# Designing a minibinder against a HicA family toxin

The surface this binder covers brings together two helical stretches of its target, one near the start of the chain and one much further along, with loop residues at the edges. Lysine and arginine side chains surround a patch of histidine, tryptophan and proline. The target is a bacterial addiction module toxin of the HicA family, and the binder is an 80-residue miniprotein.

Every structure and outcome here is computed, with no measured affinity behind it.

Target sequence: MAISHDAWRQVKNITAEKIIRALKRDGWEQEHSRGATIGFTKNRGAPLAPSRVVVHYHPKKTYKPKLLKQILSDIGWDDSDLMRLKLIRKGKKSKKSD

Starting binder: PSRRYRRLLRALKRVARRNGFSADHAEFILDLLWDEYGEELDREVKKEELESYVREIARDFGIGISERAVRDIVEAVRRN

Structure prediction before any mutation:
Amino acid sequence: MAISHDAWRQVKNITAEKIIRALKRDGWEQEHSRGATIGFTKNRGAPLAPSRVVVHYHPKKTYKPKLLKQILSDIGWDDSDLMRLKLIRKGKKSKKSD
Amino acid sequence: PSRRYRRLLRALKRVARRNGFSADHAEFILDLLWDEYGEELDREVKKEELESYVREIARDFGIGISERAVRDIVEAVRRN
Repeated sequence: MAISHDAWRQVKNITAEKIIRALKRDGWEQEHSRGATIGFTKNRGAPLAPSRVVVHYHPKKTYKPKLLKQILSDIGWDDSDLMRLKLIRKGKKSKKSD
Repeated sequence: PSRRYRRLLRALKRVARRNGFSADHAEFILDLLWDEYGEELDREVKKEELESYVREIARDFGIGISERAVRDIVEAVRRN
């Protein structure tokens, strides 16, 4: 997994709505969907197959850790991506507190 | 936070000291366990499943802990 425990602390209560908005900002295309699950695809260029991820949508519900870890892993965001997408803020460098 | 959570946190901080990892990492691991399982943490989750998940947390978040530390964490959870 590509995210730090500091990044996790900032995103652990993220809602489906925020993930969906961030996916769209990150160039994922929403599939036509029905019900509570929403699929997204992102082209990676030939010869790579498109990436695909599924998000369970519940407007104000947060995710338990195992599910959220799986969703973030499927998307492939690291700390840099999360900062770029404004889902986390840059943490203070603890080494510089001295 | 509940009385049990606070008892668990104290126990895991002792495990961290014994095993040479930080109290902050102990709290992080406990928070993921607690958020996933809640009050059912020691009763409906097998020892081996808890050990596997602690290993996964450590791997996924870059927390350097030994297999002894994994066992000690789970033992502390199960005793409290």

The binder meets the target mainly through helices 2 and 4. Each candidate carries one or more substitutions in the binder and is compared with the reference, the best design so far. The starting binder is the first reference.

## Phe28 to Thr, Glu56 to Gln and Asp60 to Val

Q: Is a candidate with Phe28 to Thr, Glu56 to Gln and Asp60 to Val predicted to bind more tightly than the reference?

A: No, predicted binding is far weaker. In the reference, Phe28 on helix 2 rests against the target's His5 and Trp8, while Glu56 and Asp60 on helix 4 form salt bridges with its Lys69. The candidate gives up the ring and both charges, and no reliable bound structure emerges. Any of these losses could be responsible.

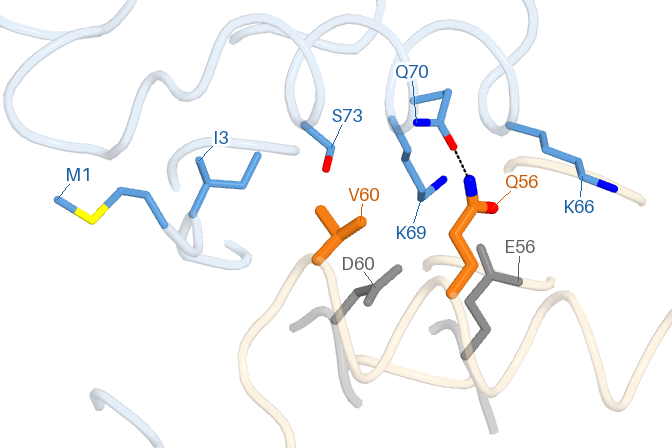
Asp60 to Val and Glu56 to Gln near the target's Lys66 and Lys69, with old side chains in gray, new ones in orange and target residues in blue. The close-ups each come from a single predicted structure, whose polar contacts are dashed; some don't hold up in repeat predictions, and the text doesn't count them.

## Glu36 to Asn

Q: Is modelled binding better after Glu36 to Asn?

A: It is much worse in the model. Glu36, on helix 2, lies along the target's Lys64, Pro65 and Lys66 and hydrogen bonds to the backbone of Lys66. Asparagine is shorter and neutral, so it may lack both the reach and the attraction to this positive patch. The binder can no longer be placed with confidence.

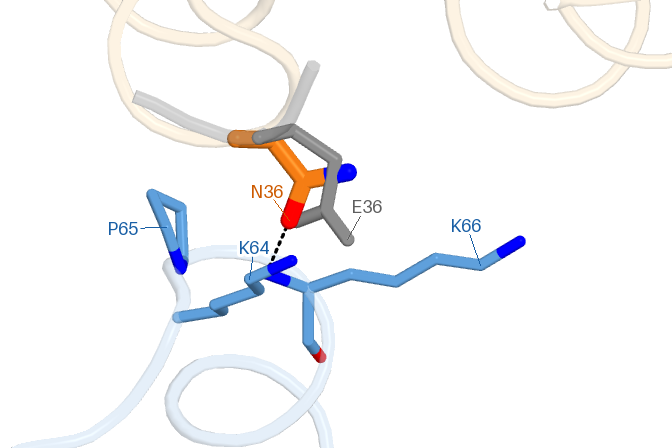
Glu36 to Asn beside the target's Lys64, Pro65 and Lys66.

## Asp35 to Ile

Q: Could Asp35 to Ile give the binder a tighter predicted hold?

A: No, the predicted hold is far looser. Asp35, on helix 2, pairs with the target's Lys12 and touches its Pro65. A hydrophobic side chain might suit the proline, but it offers the lysine no charged partner. That probably helps explain why the candidate finds no convincing fit.

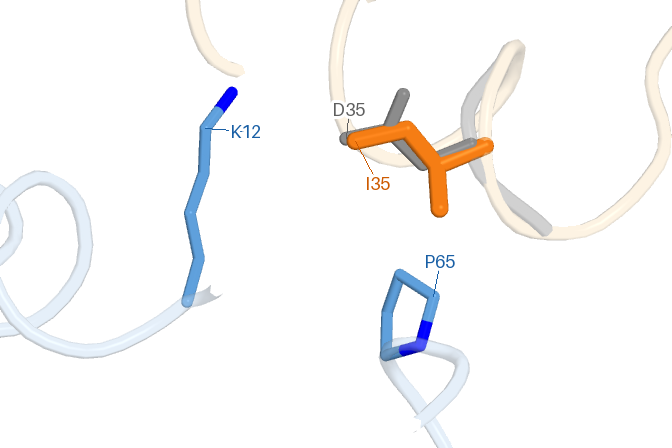
Asp35 to Ile, overlaid on the reference pose, with the target's Lys12 and Pro65.

## Phe61 to Ile

Q: Before ordering the Phe61 to Ile candidate, should I expect better or worse binding?

A: Worse; predicted binding drops. Phe61, on helix 4, nestles among the target's Met1, His5, Trp8 and Lys69, whereas isoleucine only grazes Met1. The binder shifts: its Glu27 now touches His5 and pairs with Arg9, its Phe28 reaches Met1, and its Asp24 loses the salt bridge to Arg9. The new contacts apparently cannot make up for a broad, flat ring.

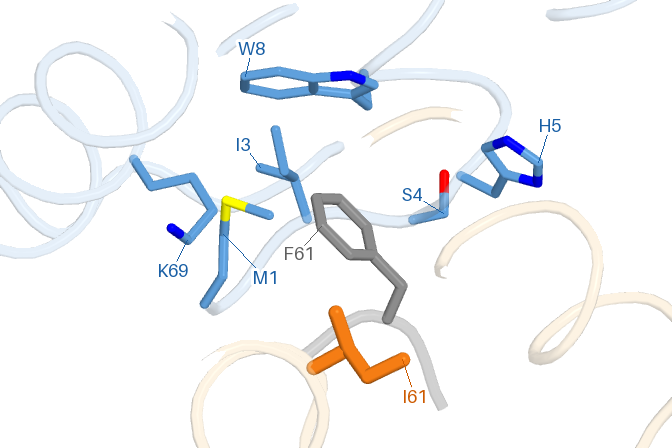
Phe61 to Ile among the target's Met1, His5, Trp8 and Lys69.

## Glu56 to Met

Q: What does Glu56 to Met do to predicted complex formation?

A: Complex formation is predicted to be strongly disfavoured, with no dependable binding arrangement. Methionine is long and flexible, but it cannot reproduce Glu56's salt bridge to the target's Lys69. The charge seems to matter here even with the binder's Asp60 still available.

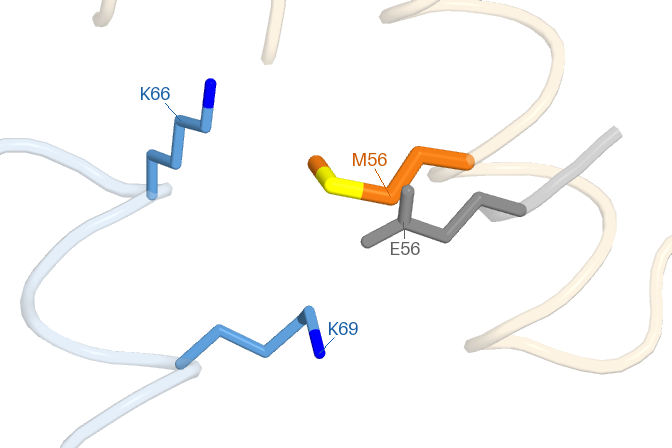
Glu56 to Met near the target's Lys66 and Lys69.

## Phe28 to Trp, Asp35 to Met and Phe61 to His

Q: Does combining Phe28 to Trp, Asp35 to Met and Phe61 to His gain or lose predicted affinity?

A: It loses a great deal of predicted affinity. Both phenylalanines that cover the target's His5 and Trp8 change, one to a bulkier ring and one to a smaller, more polar ring. Methionine also removes the partner for the target's Lys12. The complex becomes too uncertain to read, and no single substitution can be blamed.

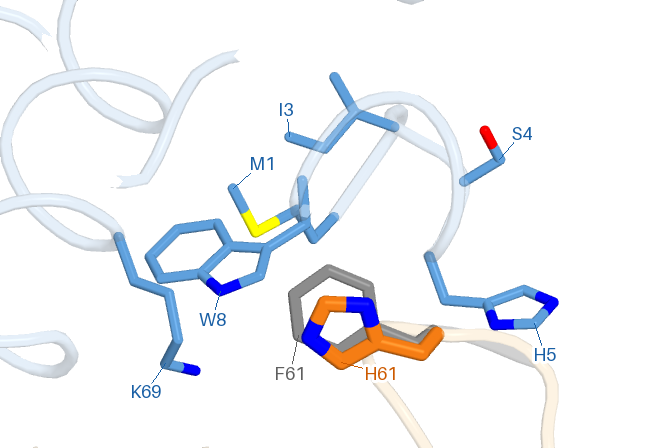
Phe61 to His, overlaid on the reference pose, with the target's Met1, His5, Trp8 and Lys69.

## Asp60 to Glu

Q: Does the Asp60 to Glu candidate bind more tightly in the model?

A: No, modelled binding is far weaker. Glutamate keeps the charge that Asp60 presents to the target's Lys69 and adds just one methylene group, yet the binder has no trustworthy placement. The salt bridge may depend on the shorter reach, though the contacts do not explain so large a drop.

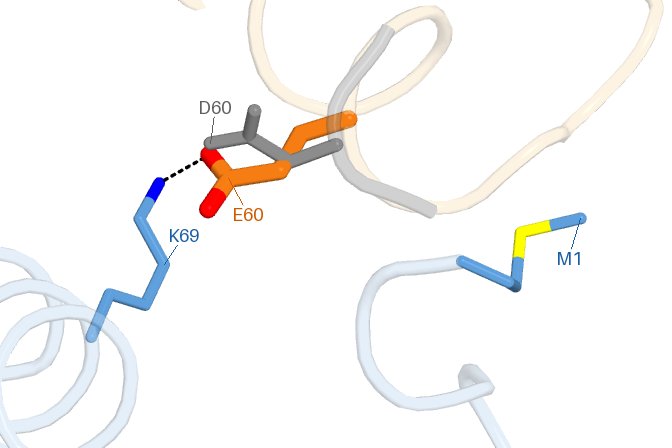
Asp60 to Glu beside the target's Met1 and Lys69.

## Glu36 to Lys

Q: Is predicted binding better after Glu36 to Lys, or not?

A: It is predicted to be far worse. Where glutamate accepts a hydrogen bond from the target's backbone, lysine cannot, and it brings a positive charge close to the target's Lys64 and Lys66. Repulsion plausibly adds to the loss of the acid, and no credible complex results.

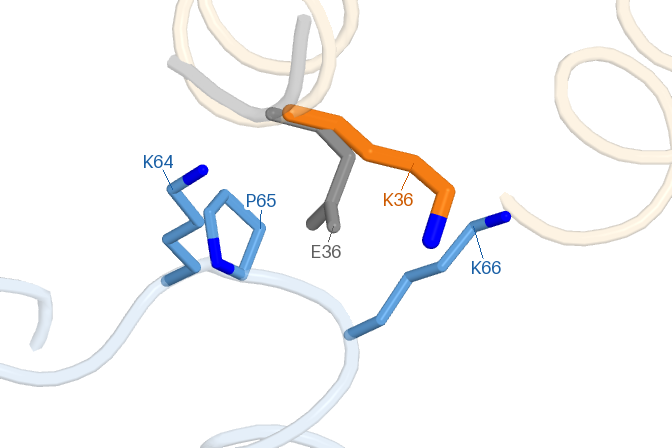
Glu36 to Lys, overlaid on the reference pose, with the target's Lys64, Pro65 and Lys66.

## Phe28 to Arg, Leu32 to Phe and Tyr53 to Phe

Q: Could Phe28 to Arg, Leu32 to Phe and Tyr53 to Phe together tighten the modelled hold?

A: No, the modelled hold is much looser, and the binder's position is unresolved. In the reference, Leu32 on helix 2 only brushes the target's Trp8, Pro65 and Lys69, and Tyr53 on helix 4 leans on its Lys66. Arginine at binder position 28 swaps the ring over the target's His5 and Trp8 for a positive charge facing a positive surface. That makes it a suspect, but the three effects cannot be separated.

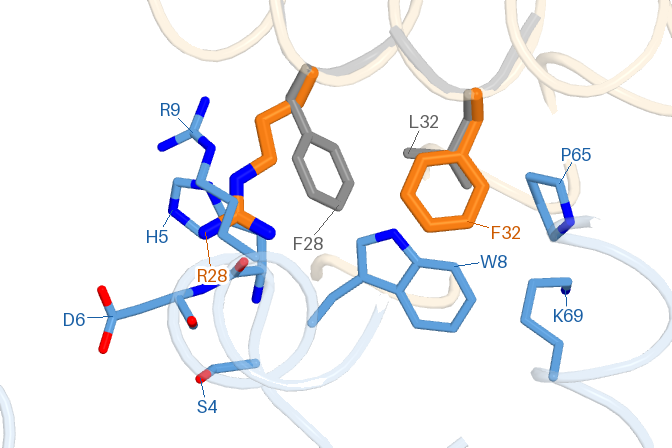
Leu32 to Phe and Phe28 to Arg, overlaid on the reference pose, with the target's His5, Trp8, Arg9 and Pro65.

## Tyr53 to Trp

Q: Should I expect the Tyr53 to Trp candidate to bind better or worse?

A: Better; predicted binding improves. Tyrosine touches only the target's Lys66, while tryptophan spreads across Pro65, Lys66 and Lys69. The binder's Glu56 also settles against Lys69 while keeping its salt bridge. Proline and the carbon chains of lysines make good surfaces for an aromatic ring, so the wider coverage likely explains the gain. This candidate becomes the reference.

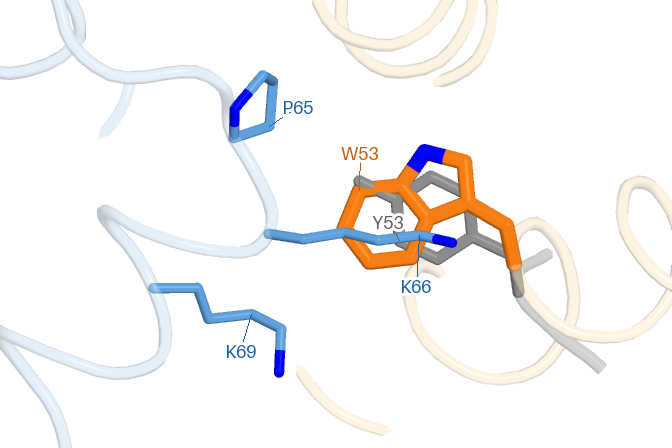
Tyr53 to Trp against the target's Pro65, Lys66 and Lys69.

## Glu36 to Gln

Q: With Trp53 in place, how is Glu36 to Gln predicted to affect complex formation?

A: Complex formation is predicted to be heavily disfavoured. Glutamine matches glutamate's length and could in principle still hydrogen bond to the backbone of the target's Lys66, yet no reliable complex appears. Asparagine, lysine and glutamine all lack the negative charge, which suggests that this is what the lysine-rich patch needs.

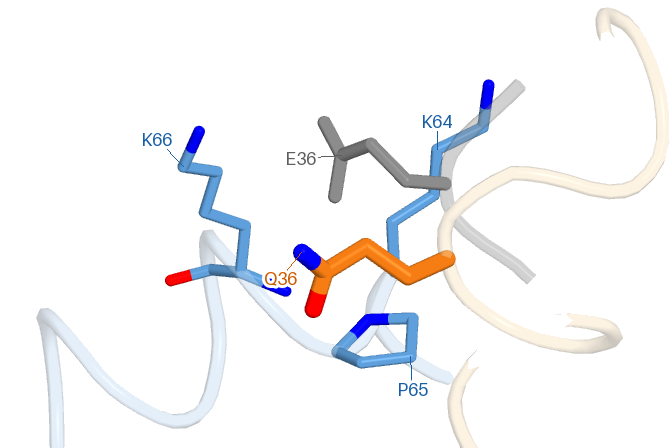
Glu36 to Gln beside the target's Lys64, Pro65 and Lys66.

## Glu56 to Arg, Gly62 to Arg and Ile63 to Ser

Q: Do Glu56 to Arg, Gly62 to Arg and Ile63 to Ser together gain or lose predicted affinity?

A: Predicted affinity falls sharply, leaving no convincing bound structure. Arginine at binder position 56 sets a like charge against the target's Lys69. In the loop after helix 4, Gly62 has no lasting target contact, and Ile63, which rests on the target's His5, becomes small and polar. The charge reversal fits the earlier methionine result, but the loop substitutions may contribute too.

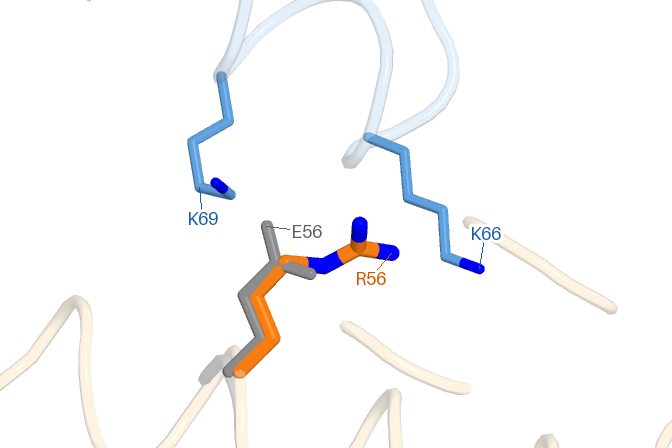
Glu56 to Arg, overlaid on the reference pose, with the target's Lys66 and Lys69.

## Leu32 to Trp

Q: Is the Leu32 to Trp candidate predicted to bind more tightly than the reference?

A: Yes, predicted binding is tighter. Leucine in this reference sits against the target's Trp8 and Pro65, and tryptophan extends that contact to Lys66 and Lys69. The binder's Asp24 gains a hydrogen bond to the target's His5, though it also nears the like-charged Asp6.

There are losses too: the binder's Glu36 leaves Lys64, and its Tyr37 and Glu49 lose their hydrogen bond and salt bridge, respectively, to Lys66. The gains seem to outweigh them, and this candidate becomes the reference.

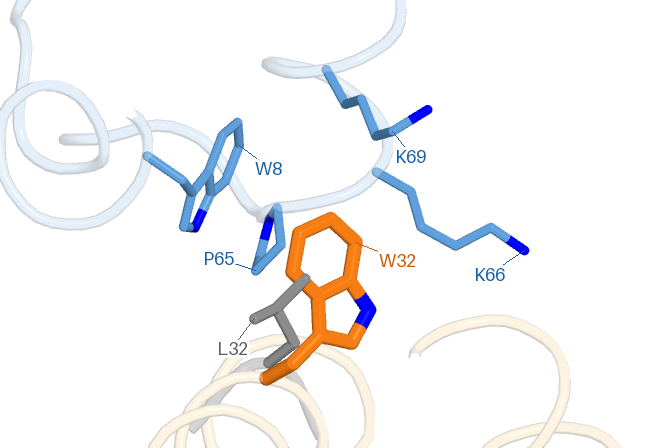
Leu32 to Trp among the target's Trp8, Pro65, Lys66 and Lys69.

## Asp24 to Glu

Q: Is computed binding better after Asp24 to Glu?

A: No, it computes as worse. Asp24, on helix 2, hydrogen bonds to the target's His5 and holds its Arg9 through a salt bridge and a backbone hydrogen bond. Glutamate merely skims His5. It escapes the nearby charge of the target's Asp6, but its extra length appears to put the acid out of position for the useful contacts.

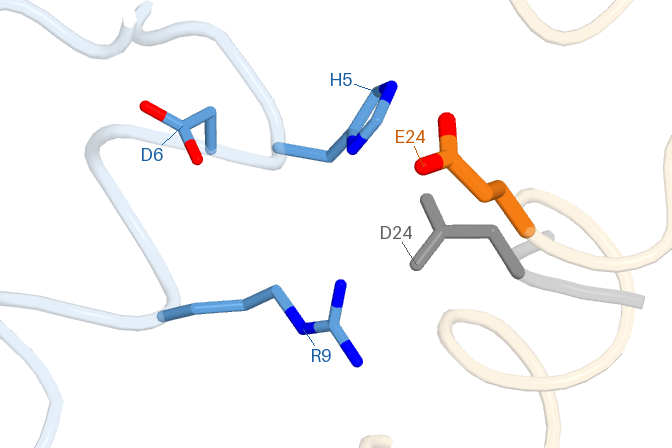
Asp24 to Glu near the target's His5, Asp6 and Arg9.

## Leu12 to Phe

Q: Could Leu12 to Phe give a tighter predicted hold?

A: No, the predicted hold stays similar. This position is on the binder's helix 1, and neither side chain makes steady contact with the target, which probably explains the lack of effect. The reference keeps Leu12.

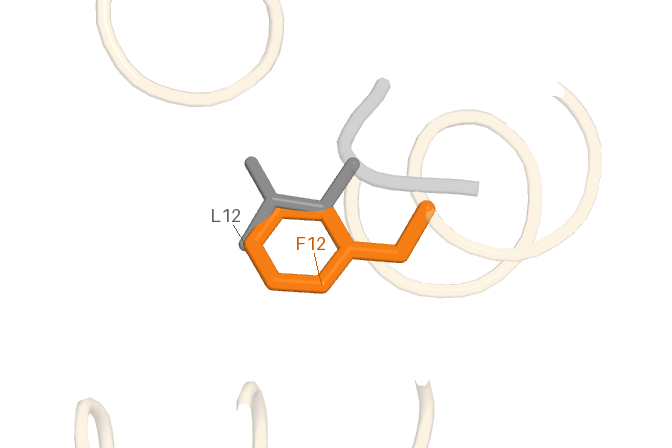
Leu12 to Phe, with no target residue close enough to be drawn.

## His25 to Gly, Trp32 to Leu and Gly62 to Leu

Q: Should I expect better or worse binding from His25 to Gly, Trp32 to Leu and Gly62 to Leu together?

A: Better; binding improves in the model. Glycine at position 25 on helix 2 gives up a contact with the target's His5. Leu32 returns to covering just Trp8 and Pro65, and Leu62 stays clear of the target. The binder's Glu36 regains Lys64, and its Tyr37 and Glu49 bond to Lys66 again. Its Asp24 is no longer close to Asp6 but loses the backbone hydrogen bond to Arg9, and its Phe28 loses contact with Arg9.

The restored contacts may help, but Trp32 beat leucine when changed alone, so they do not fully explain the gain. No one substitution earns the credit, and all three carry forward.

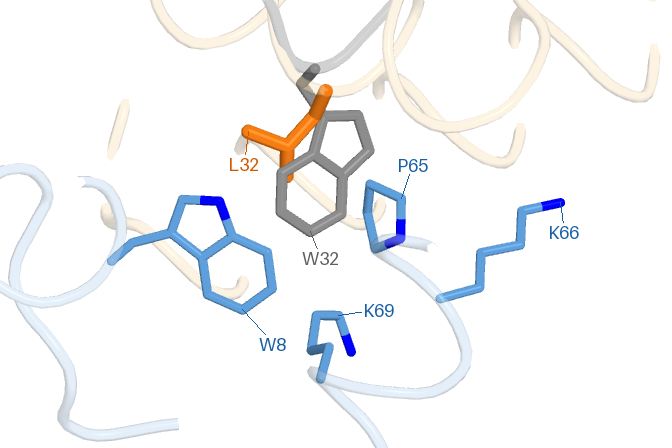
Trp32 to Leu among the target's Trp8, Pro65, Lys66 and Lys69.

## The resulting design

That candidate is the best overall. It differs from the start by His25 to Gly, Tyr53 to Trp and Gly62 to Leu, and it is predicted to bind far better, with a confidently modelled interface.

Final binder: PSRRYRRLLRALKRVARRNGFSADGAEFILDLLWDEYGEELDREVKKEELESWVREIARDFLIGISERAVRDIVEAVRRN

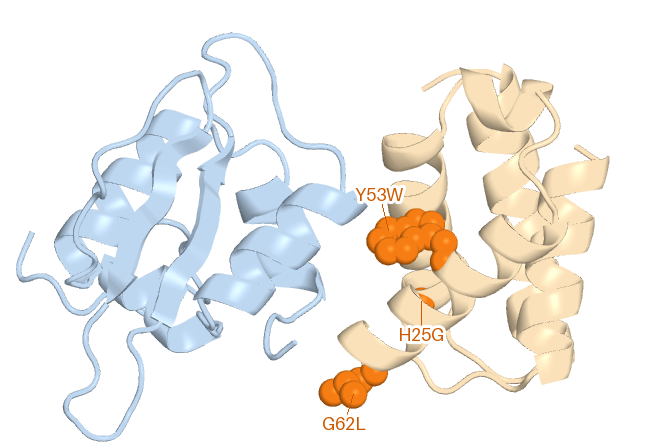
The whole final complex, with the target in pale blue, the binder in pale orange and side chains that differ from the start as orange spheres.

## What this target wants

The predictions favour acids facing the target's positive charges. On the binder, that means Asp24 at Arg9, Asp35 at Lys12, Glu36 along Lys64 to Lys66, and Glu56 and Asp60 at Lys69. Length appears to matter as well as charge, since aspartate beats glutamate at positions 24 and 60.

They also favour aromatic cover between those charges: the binder's Phe61 over the target's Met1, His5 and Trp8, and its Trp53 across Pro65, Lys66 and Lys69. Phe28 also covers His5 and Trp8 and looks worth keeping, although it is only changed alongside other positions. Binder position 32 accommodates leucine or tryptophan, with tryptophan gaining coverage at the cost of the Tyr37 and Glu49 bonds to the target's Lys66.

The models argue against neutralising or reversing the acids at binder positions 35, 36 and 56, lengthening the aspartates at 24 and 60, or trading Phe61's ring for a smaller, branched side chain.